The binder, a nanobody, covered a patch of a UspA domain-containing protein where a helix runs beside a β-strand and a proline-containing loop joins the two. Such a surface offers nonpolar side chains to lean on and backbone groups for hydrogen bonding.

Target sequence: MSDNYLIVVGVDGSGGGRRALEWAVREAANRGGTVQAVASWRWDGIESDFVTVGTAAQERNRTVQMLDREIGELTRAVAAPVPVASEVVEGRAAEVLAAAARDADLLVLGSHGHSRFRHTVLGSVSEECVRKATCPVVVIPVPVPARSAAAEPALRG

Starting nanobody: EVQLVESGGGLVQPGGSLTLSCAASGFTISNYAMAWYRQAPGKKRELVAGIYNNGYTFYMDSVKGRFTISRDNAKNSVYLQMNSLRAEDTAVYYCAAFPSVSSGGGGRRDYWGQGTLVTVSS

Here is the predicted structure of the unmutated complex.
């Protein structure tokens, strides 16, 4: 029976998700474990009821393609081979991730997803995952964009 | 029932070639990351080669340039072409699958075949 260390990582195509995936692979390599990369998608039906039968399939496929791309780019970024399984699950991200991590040794995620600017320590998904998870959670901070130190038109008060 | 069955092992001289096959049943491999591992007597099982869902491949350093992993989704099978074999490649070779896409959530994530023996003798 496999007793390998299992790390579940949330992947959403953002820089935070990518950083989390890279960290998880390196940690799994150090422990002789494996990684399960999990991406969620949601079809809420409000956007297009009749088209959503095709749109639901399109959203799922888009998520599959995103996850496959992220894993492929990871192969080029990290030289050490570690098996990375992937899973695409319909549902709210935090619920999907917490459920996927039920039997995992570690859950890894970025502090924020696609948010442009961050005023909080944790985004809503990571915050909810920390509350719901039944295993240790590692949150990888997302760097503050510092392209220009002067931040030309700052929009905050 | 998920089942992986390896075949193609045997006795071969150093420098020779073998092709290992892994036939999957109970699932379709198109949505799985697949890998070959090997285990020599008294040693830990080690990764040899893998192929992700998106077709990208990776190899352990000692087999790069000699081994090629491939998949044929129509035949629900994965292959390992082994060339320029060395005595050090003698081991039981295992096919492994890492489930992905669609019906996920929790639980064990690796499946293993029973293995096929490759012996490289001088």
């Amino acid at each position: 029976m496999s007793d390998n260390y299992l790390i579940v990582v949330g992947v959403d195509g953002s820089g935070g998700g990518r950083r989390a995936l890279e960290w998880a692979v390196r940690e799994a390599a150090n422990r002789g474990g494996t990684v399960q990369a999990v991406a969620s998608w949601r079809w809420d039906g409000i956007e297009s009821d009749f088209v959503t039968v095709g749109t639901a399939a399109q959203e799922r496929n888009r998520t599959v393609q995103m996850l496959d791309r992220e894993i492929g780019e990871l192969t080029r970024a990290v030289a050490a081979p570690v098996p990375v399984a992937s899973e695409v699950v319909e549902g709210r991200a935090a619920e999907v991730l917490a459920a996927a991590a039920r039997d995992a040794d570690l859950l890894v995620l970025g502090s924020h997803g696609h948010s442009r600017f961050r005023h909080t320590v944790l985004g809503s998904v990571s915050e909810e995952c920390v509350r719901k998870a039944t295993c240790p959670v590692v949150v990888i901070p997302v760097p503050v964009p510092a392209r220009s130190a002067a931040a030309e038109p700052a929009l905050r008060g | 029932e998920v089942q992986l069955v390896e075949s193609g092992g045997g006795l071969v001289q150093p420098g020779g070639s073998l092709t290992l096959s892994c036939a999957a049943s109970g699932f379709t491999i198109s949505n799985y990351a697949m890998a070959w591992y090997r285990q020599a007597p008294g040693k830990k099982r080690e990764l040899v080669a893998g192929i992700y869902n998106n077709g990208y491949t990776f190899y352990m350093d000692s087999v790069k340039g000699r081994f090629t992993i491939s998949r044929d989704n129509a035949k629900n099978s994965v292959y390992l072409q082994m060339n320029s074999l060395r005595a050090e490649d003698t081991a039981v070779y295992y096919c492994a699958a890492f489930p992905s896409v669609s019906s996920g959530g929790g639980g064990r994530r690796d499946y293993w075949g029973q293995g096929t023996l490759v012996t490289v003798s001088s």

All structures and binding outcomes here were predicted computationally, and none was measured in an experiment. Residues are numbered sequentially along each chain, without an antibody numbering scheme, and every edit was made in the binder.

At the start, Tyr52 in the binder's CDR2 lay against target Ile71, Thr75 and Val84, with binder Tyr56 on target Gly72. Binder Leu47 and Phe58 met target Pro81. In CDR3, Phe98 rested on target Pro83, Val101 on target Val64 and Val88, and Arg109 on target Leu6.

## Round 1: position 105

Gly105→Pro gave a predicted gain and became the current lead. Neither residue at this CDR3 position kept a steady hold on the target, so contacts do not explain the result. Proline may have helped by restricting a glycine-rich loop.

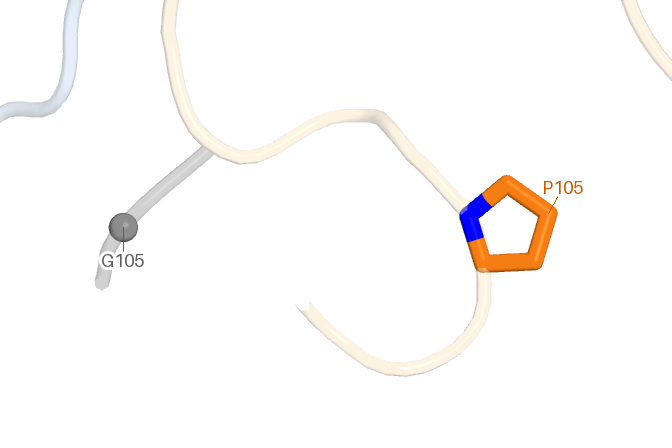
Gly105→Pro, with the old binder overlaid on the new pose, the old side chain gray and the new one orange; target residues, blue in other close-ups, are too distant to appear. The close-ups each come from a single predicted structure, whose polar contacts are dashed; the text follows the consensus of the predictions, so the two can differ.

## Round 2: positions 56, 101 and 107

Tyr56→Val/Val101→Pro/Gly107→Ser scored below the current lead and was dropped. Val56 only grazed target Thr75, where tyrosine had packed, and position 107 stayed out of contact. In a shifted pose, Pro101 reached target Leu67, Asp68 and Ile71 but lacked valine's backbone hydrogen bonds to target Ser86. Proline has no backbone NH to donate, a plausible cost, although that edit was not isolated.

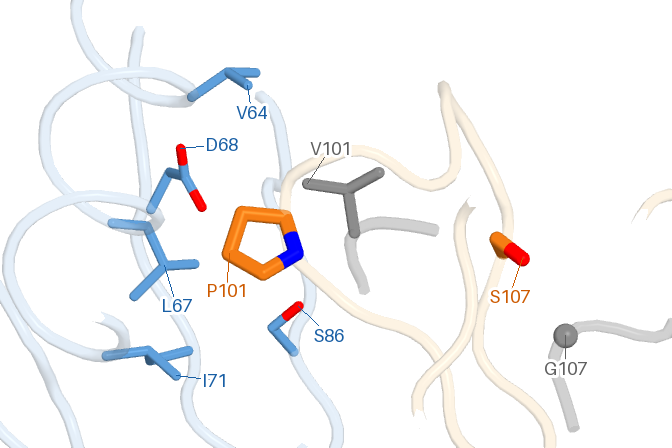
Val101→Pro and Gly107→Ser near target Val64, Leu67, Asp68, Ile71 and Ser86, with the old binder overlaid on the new pose.

## Round 3: position 33

Ala33→Val brought a large predicted gain and was kept. Alanine in this CDR1 position had made no lasting contact, whereas valine reached target Pro83. CDR2 also gained hydrogen bonds: Tyr52 to the target's Val84 backbone, Asn54 to target Thr75, and Tyr56 to the target's Ala80 backbone. A little more nonpolar bulk apparently helped seat the neighboring loop.

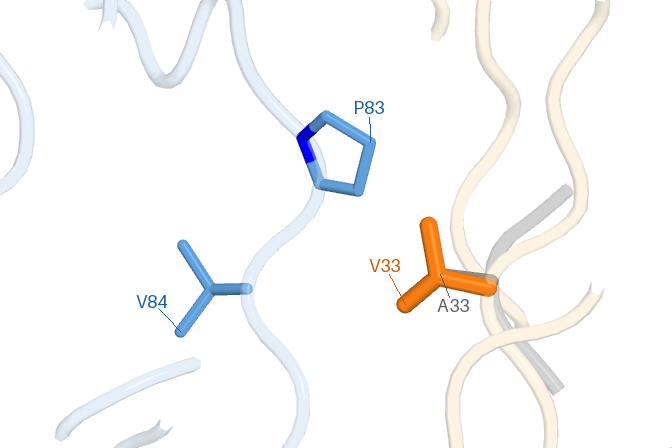
Ala33→Val beside target Pro83 and Val84.

## Round 4: position 101

Val101→Leu was predicted to weaken binding greatly and was not adopted. Leucine retained the contact with target Val64 and extended to Leu67 and Asp68 on the same helix. Elsewhere, binder Tyr56 lost its packing against target Ala80, and binder Arg109 left target Leu6. The longer side chain may have gained local contact at the expense of overall fit.

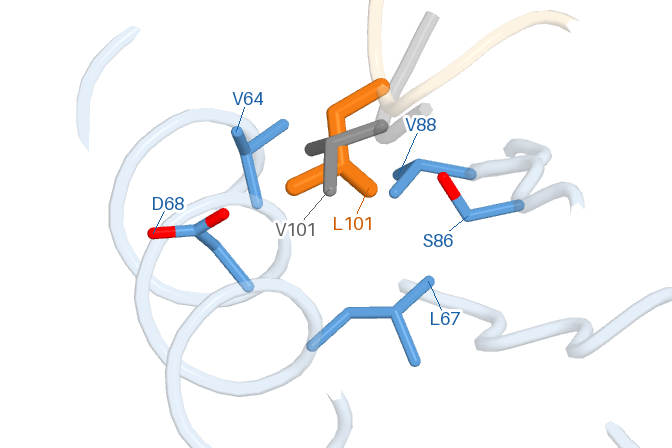
Val101→Leu among target Val64, Leu67, Asp68, Ser86 and Val88.

## Round 5: position 52

Tyr52→Val caused a large predicted loss and was discarded. Tyrosine had lain against target Ile71, Thr75, Ala80 and Val84 while hydrogen-bonding to the target backbone at Val82 and Val84. The variant could not be placed reliably, probably because valine has neither the ring's reach nor its hydroxyl.

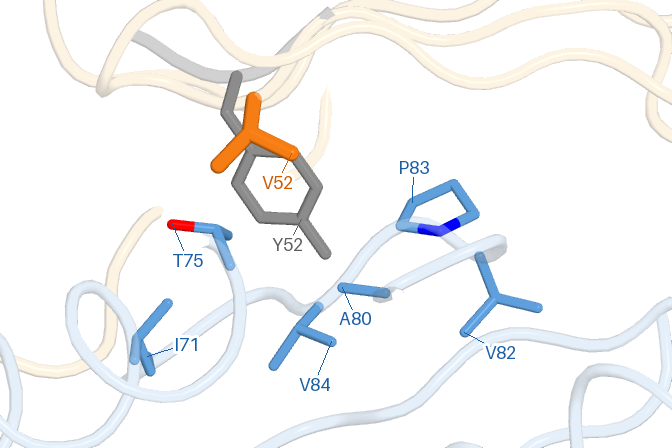
Tyr52→Val, overlaid on the earlier pose, with target Ile71, Thr75, Ala80, Val82 and Val84.

## Round 6: positions 32, 100 and 101

With Tyr32→Asn/Ser100→Thr/Val101→Leu, predicted affinity was higher, and all three edits joined Pro105 and Val33 in the current lead. Position 32 made no stable contact before or after, and Thr100, like serine, only brushed the target. Leu101 again met target Val64, Leu67 and Asp68, now adding a backbone-to-backbone hydrogen bond with target Ser86, while binder Ser103 bonded to target Arg60.

Leucine alone had fared badly, so its value depended on context. One or both companion edits may have let CDR3 accommodate it.

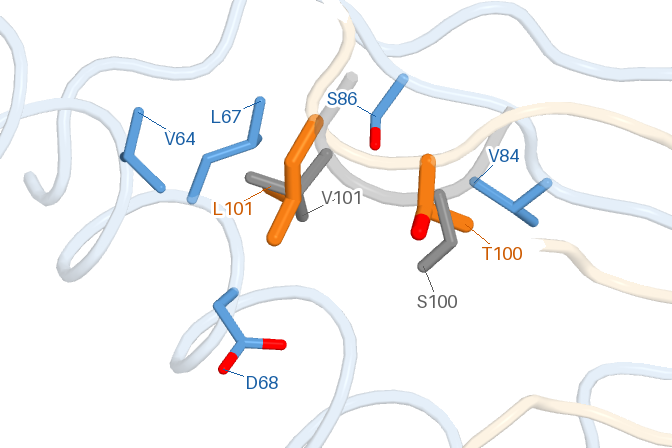
Val101→Leu and Ser100→Thr with target Val64, Leu67, Asp68, Val84 and Ser86.

## Round 7: positions 52, 103 and 109

Tyr52→Ile/Ser103→Asp/Arg109→Gly scored far below the current lead and was rejected. No dependable pose emerged. The edits removed the tyrosine ring, the serine that bonded to target Arg60, and the arginine that formed a salt bridge with target Glu87. Round 5 suggests that losing Tyr52 could have sufficed.

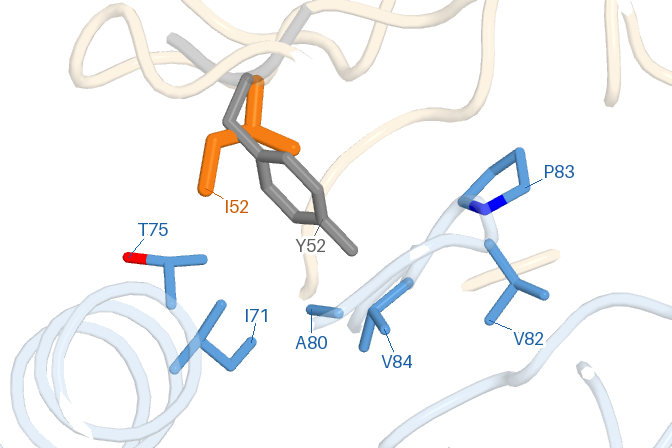
Tyr52→Ile, overlaid on the earlier pose, with target Ile71, Thr75, Ala80, Val82 and Val84.

## Round 8: position 58

The predicted effect of Phe58→Ile was strongly negative, so phenylalanine stayed. Its ring had spanned target Pro81, Val82 and Pro83, but isoleucine missed Pro83. Binder Val33 also lost that proline, and Asn54 and Tyr56 in CDR2 lost their earlier hydrogen bonds. Aromatic faces sit well against proline rings, which may explain the preference.

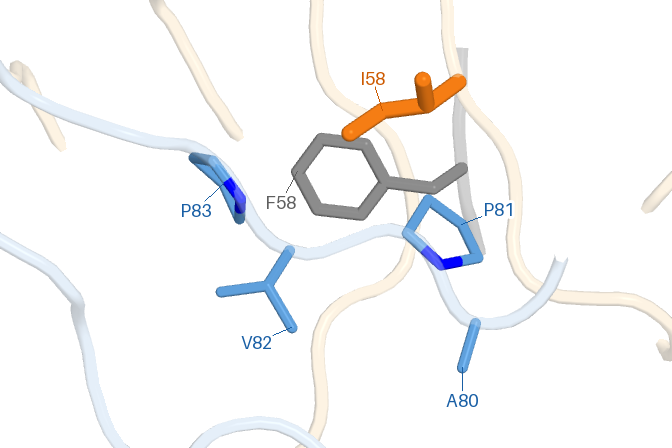
Phe58→Ile against target Ala80, Pro81, Val82 and Pro83.

## Round 9: position 103

Ser103→Gly left predicted binding about the same and was not carried forward. Glycine gave up the hydrogen bond to target Arg60 and only skimmed that residue and target Val88. The bond was probably worth little, as is common when water competes for polar groups.

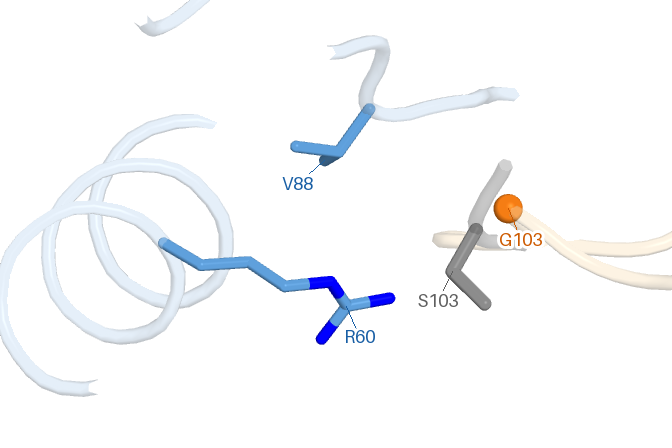
Ser103→Gly near target Arg60 and Val88.

## Round 10: position 52

Predicted affinity was much lower with Tyr52→Arg, and the current lead stood. Arginine still touched target Ile71 and bonded to the target's Val84 backbone, but tyrosine's other contacts vanished. The pose moved, costing binder Val33, Asn54 and Tyr56 contacts too. Length and hydrogen-bond donors apparently could not replace a rigid ring.

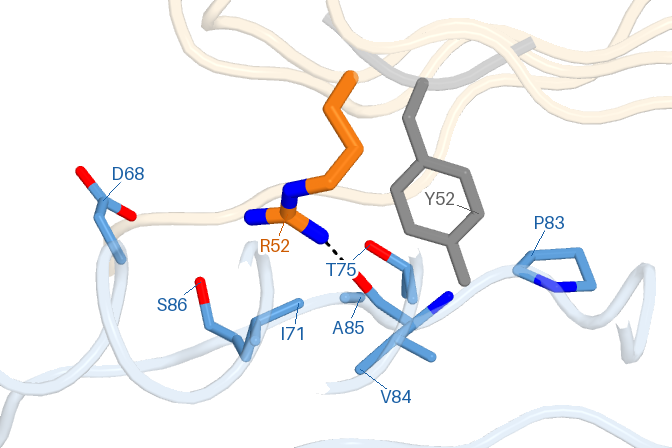
Tyr52→Arg with target residues including Asp68, Ile71, Thr75 and Val84.

## Round 11: positions 56, 101 and 107

Tyr56→Asn/Leu101→Pro/Gly107→Ser produced a large predicted loss and was set aside. Asn56 bonded to target Thr75 but released target Ala80, and Ser107 lacked glycine's backbone bond to target Glu87. Pro101 lost the hydrogen bonds to target Ser86, while binder Ser102 lost its backbone pairing with target Ser86 and Val88. As in round 2, proline may have disrupted pairing along the strand, though the edits cannot be separated.

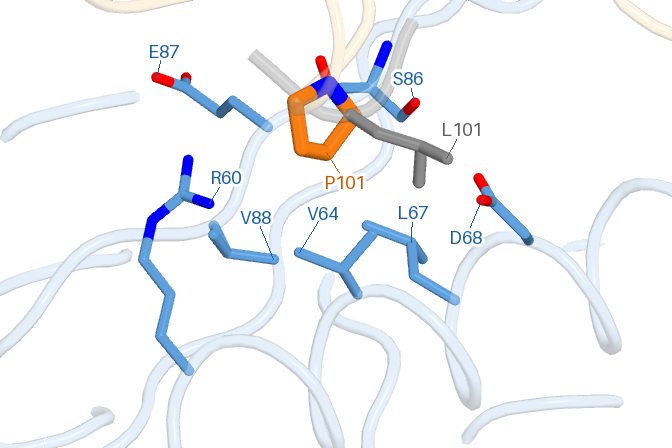
Leu101→Pro with target residues including Val64, Ser86, Glu87 and Val88.

## Round 12: position 109

Arg109→Ser scored about level with the current lead, which was retained. Arginine had touched target Gln36, formed a salt bridge with target Glu87 and bonded to the target's Ala100 backbone. Serine kept only a glancing contact with that glutamine, suggesting that these interactions contributed little on balance.

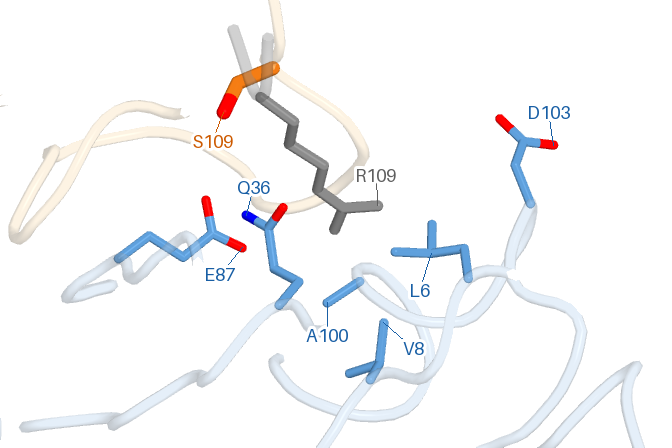
Arg109→Ser with target residues including Gln36, Glu87 and Ala100.

## Round 13: positions 33, 56 and 101

Val33→Leu/Tyr56→Arg/Leu101→Val was predicted to weaken binding sharply and was dropped. The replaced residues had engaged the target's loop, helix and strand, and the variant had no trustworthy pose from which to read new contacts. Crowding near target Pro83 by the larger Leu33 is one possibility, but no single edit can be blamed.

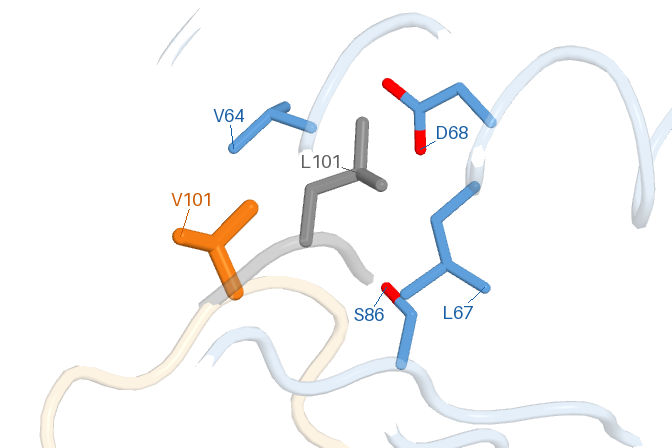
Leu101→Val with target Val64, Leu67, Asp68 and Ser86.

## Round 14: position 107

The predicted effect of Gly107→Ser was neutral, and glycine stayed. Its backbone hydrogen bond to target Glu87 gave way to a faint contact and thus seemed dispensable. This points toward the other edits as the source of the loss in round 11.

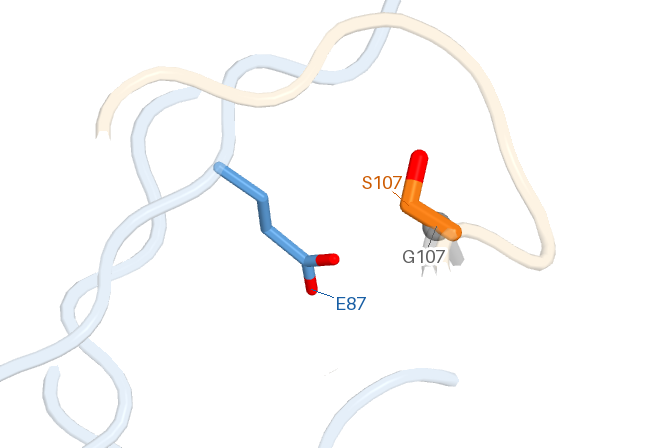
Gly107→Ser beside target Glu87.

## Round 15: position 98

A large predicted loss followed Phe98→Ser, which was rejected. The ring had covered target Thr34, Pro83 and Ala85, whereas serine scarcely reached the alanine. The binder shifted, and its Asn54 and Tyr56 lost contacts with target Thr75. The broad nonpolar side chain in CDR3 therefore seemed to help position CDR2 as well.

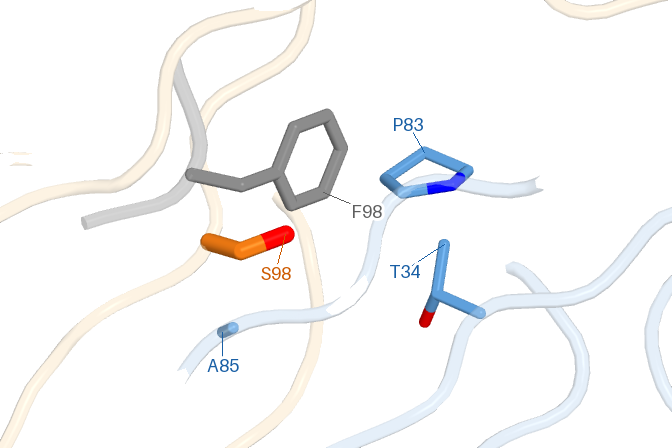
Phe98→Ser with target Thr34, Pro83 and Ala85.

## Round 16: positions 56, 106 and 109

Tyr56→His/Gly106→Val/Arg109→Tyr left predicted affinity essentially unchanged and was not adopted. His56 stayed on target Thr75 and exchanged target Ala80 for Arg76. Val106 settled against target Val89, Ala99 and Ala100, where glycine had made little contact, while Tyr109 kept none of arginine's interactions. The edits may each have been harmless, or their effects may have cancelled.

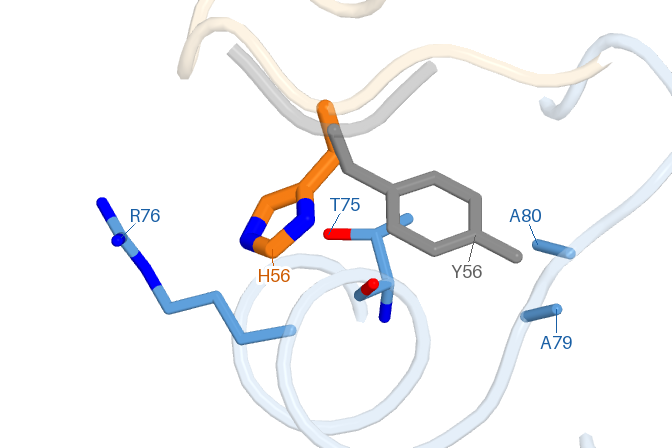
Tyr56→His with target Thr75, Arg76, Ala79 and Ala80.

## Round 17: positions 33, 102 and 106

Val33→Tyr/Ser102→Tyr/Gly106→Arg scored far below the current lead and was discarded. Tyr33 still met target Pro83, and Arg106 gained a salt bridge with target Glu87. However, Tyr102 lost serine's backbone pairing with target Ser86 and Val88, and binder Tyr56 left target Ala80. Either new ring could have disturbed the fit.

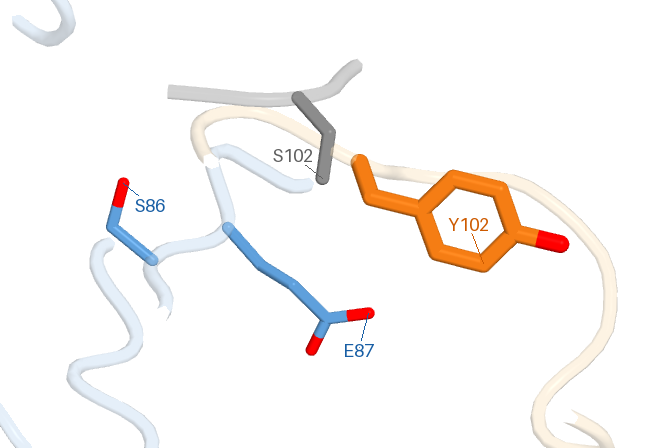
Ser102→Tyr beside target Ser86 and Glu87.

## Round 18: position 33

Val33→Tyr alone had a strongly negative predicted effect, and valine remained. Tyrosine spread from target Pro83 onto Val84 and Ala85, but the pose shifted and binder Tyr52 lost its hydrogen bonds to the target backbone. Since valine outperformed both alanine and tyrosine, this site appeared to suit an intermediate size. This edit could also account for the loss in round 17.

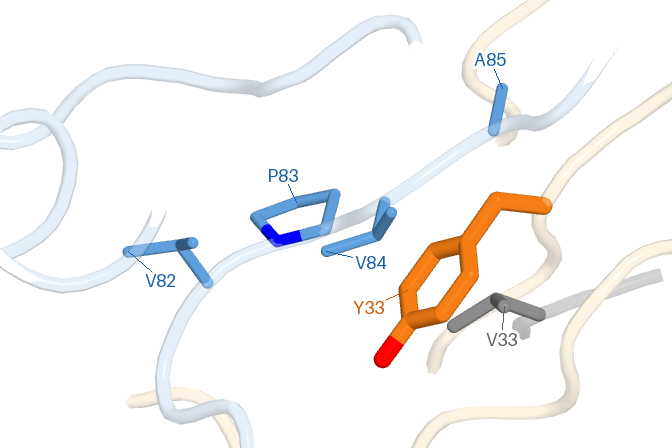
Val33→Tyr with target Val82, Pro83, Val84 and Ala85.

## The resulting design

The best design was the one from round 6, carrying Tyr32→Asn/Ala33→Val/Ser100→Thr/Val101→Leu/Gly105→Pro. Its predicted affinity was far higher than that of the starting nanobody, and its interface was modelled with confidence.

Final sequence: EVQLVESGGGLVQPGGSLTLSCAASGFTISNNVMAWYRQAPGKKRELVAGIYNNGYTFYMDSVKGRFTISRDNAKNSVYLQMNSLRAEDTAVYYCAAFPTLSSGPGGRRDYWGQGTLVTVSS

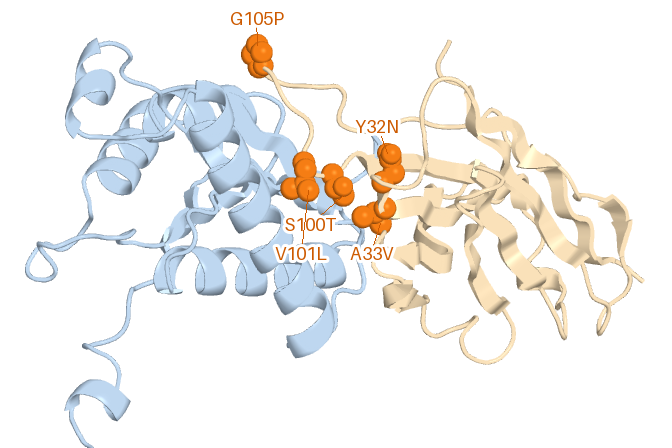
The whole final complex, with the target pale blue, the binder pale orange and the side chains that differ from the start as orange spheres.

## What this target wants

The predictions favored aromatic side chains around the target's Ala80 to Ala85 segment. Binder Tyr52 bridged helix and loop while hydrogen-bonding to the target backbone, and binder Phe58 and Phe98 both met target Pro83. A compact nonpolar valine at binder position 33 completed that cluster. Binder Tyr56 lay alongside it, and histidine was tolerated there in one combination.

Along the target strand, the favored design paired the backbone of binder residues 99, 101 and 102 with target Ser86 and Val88. Binder Leu101 reached the adjacent helix, but was favored only together with Asn32 and Thr100. Polar contacts from binder positions 103, 107 and 109 could each be given up with little predicted change, while proline at 105 helped without steady contact.

The predictions argued against replacing the binder's rings at 52, 58 and 98 with nonaromatic side chains, and against tyrosine at 33. Proline at 101 and a bulky residue at 102 also looked unfavorable, though both were tried only alongside other edits. New local contacts generally did not pay when the central packing or backbone hydrogen bonds were lost.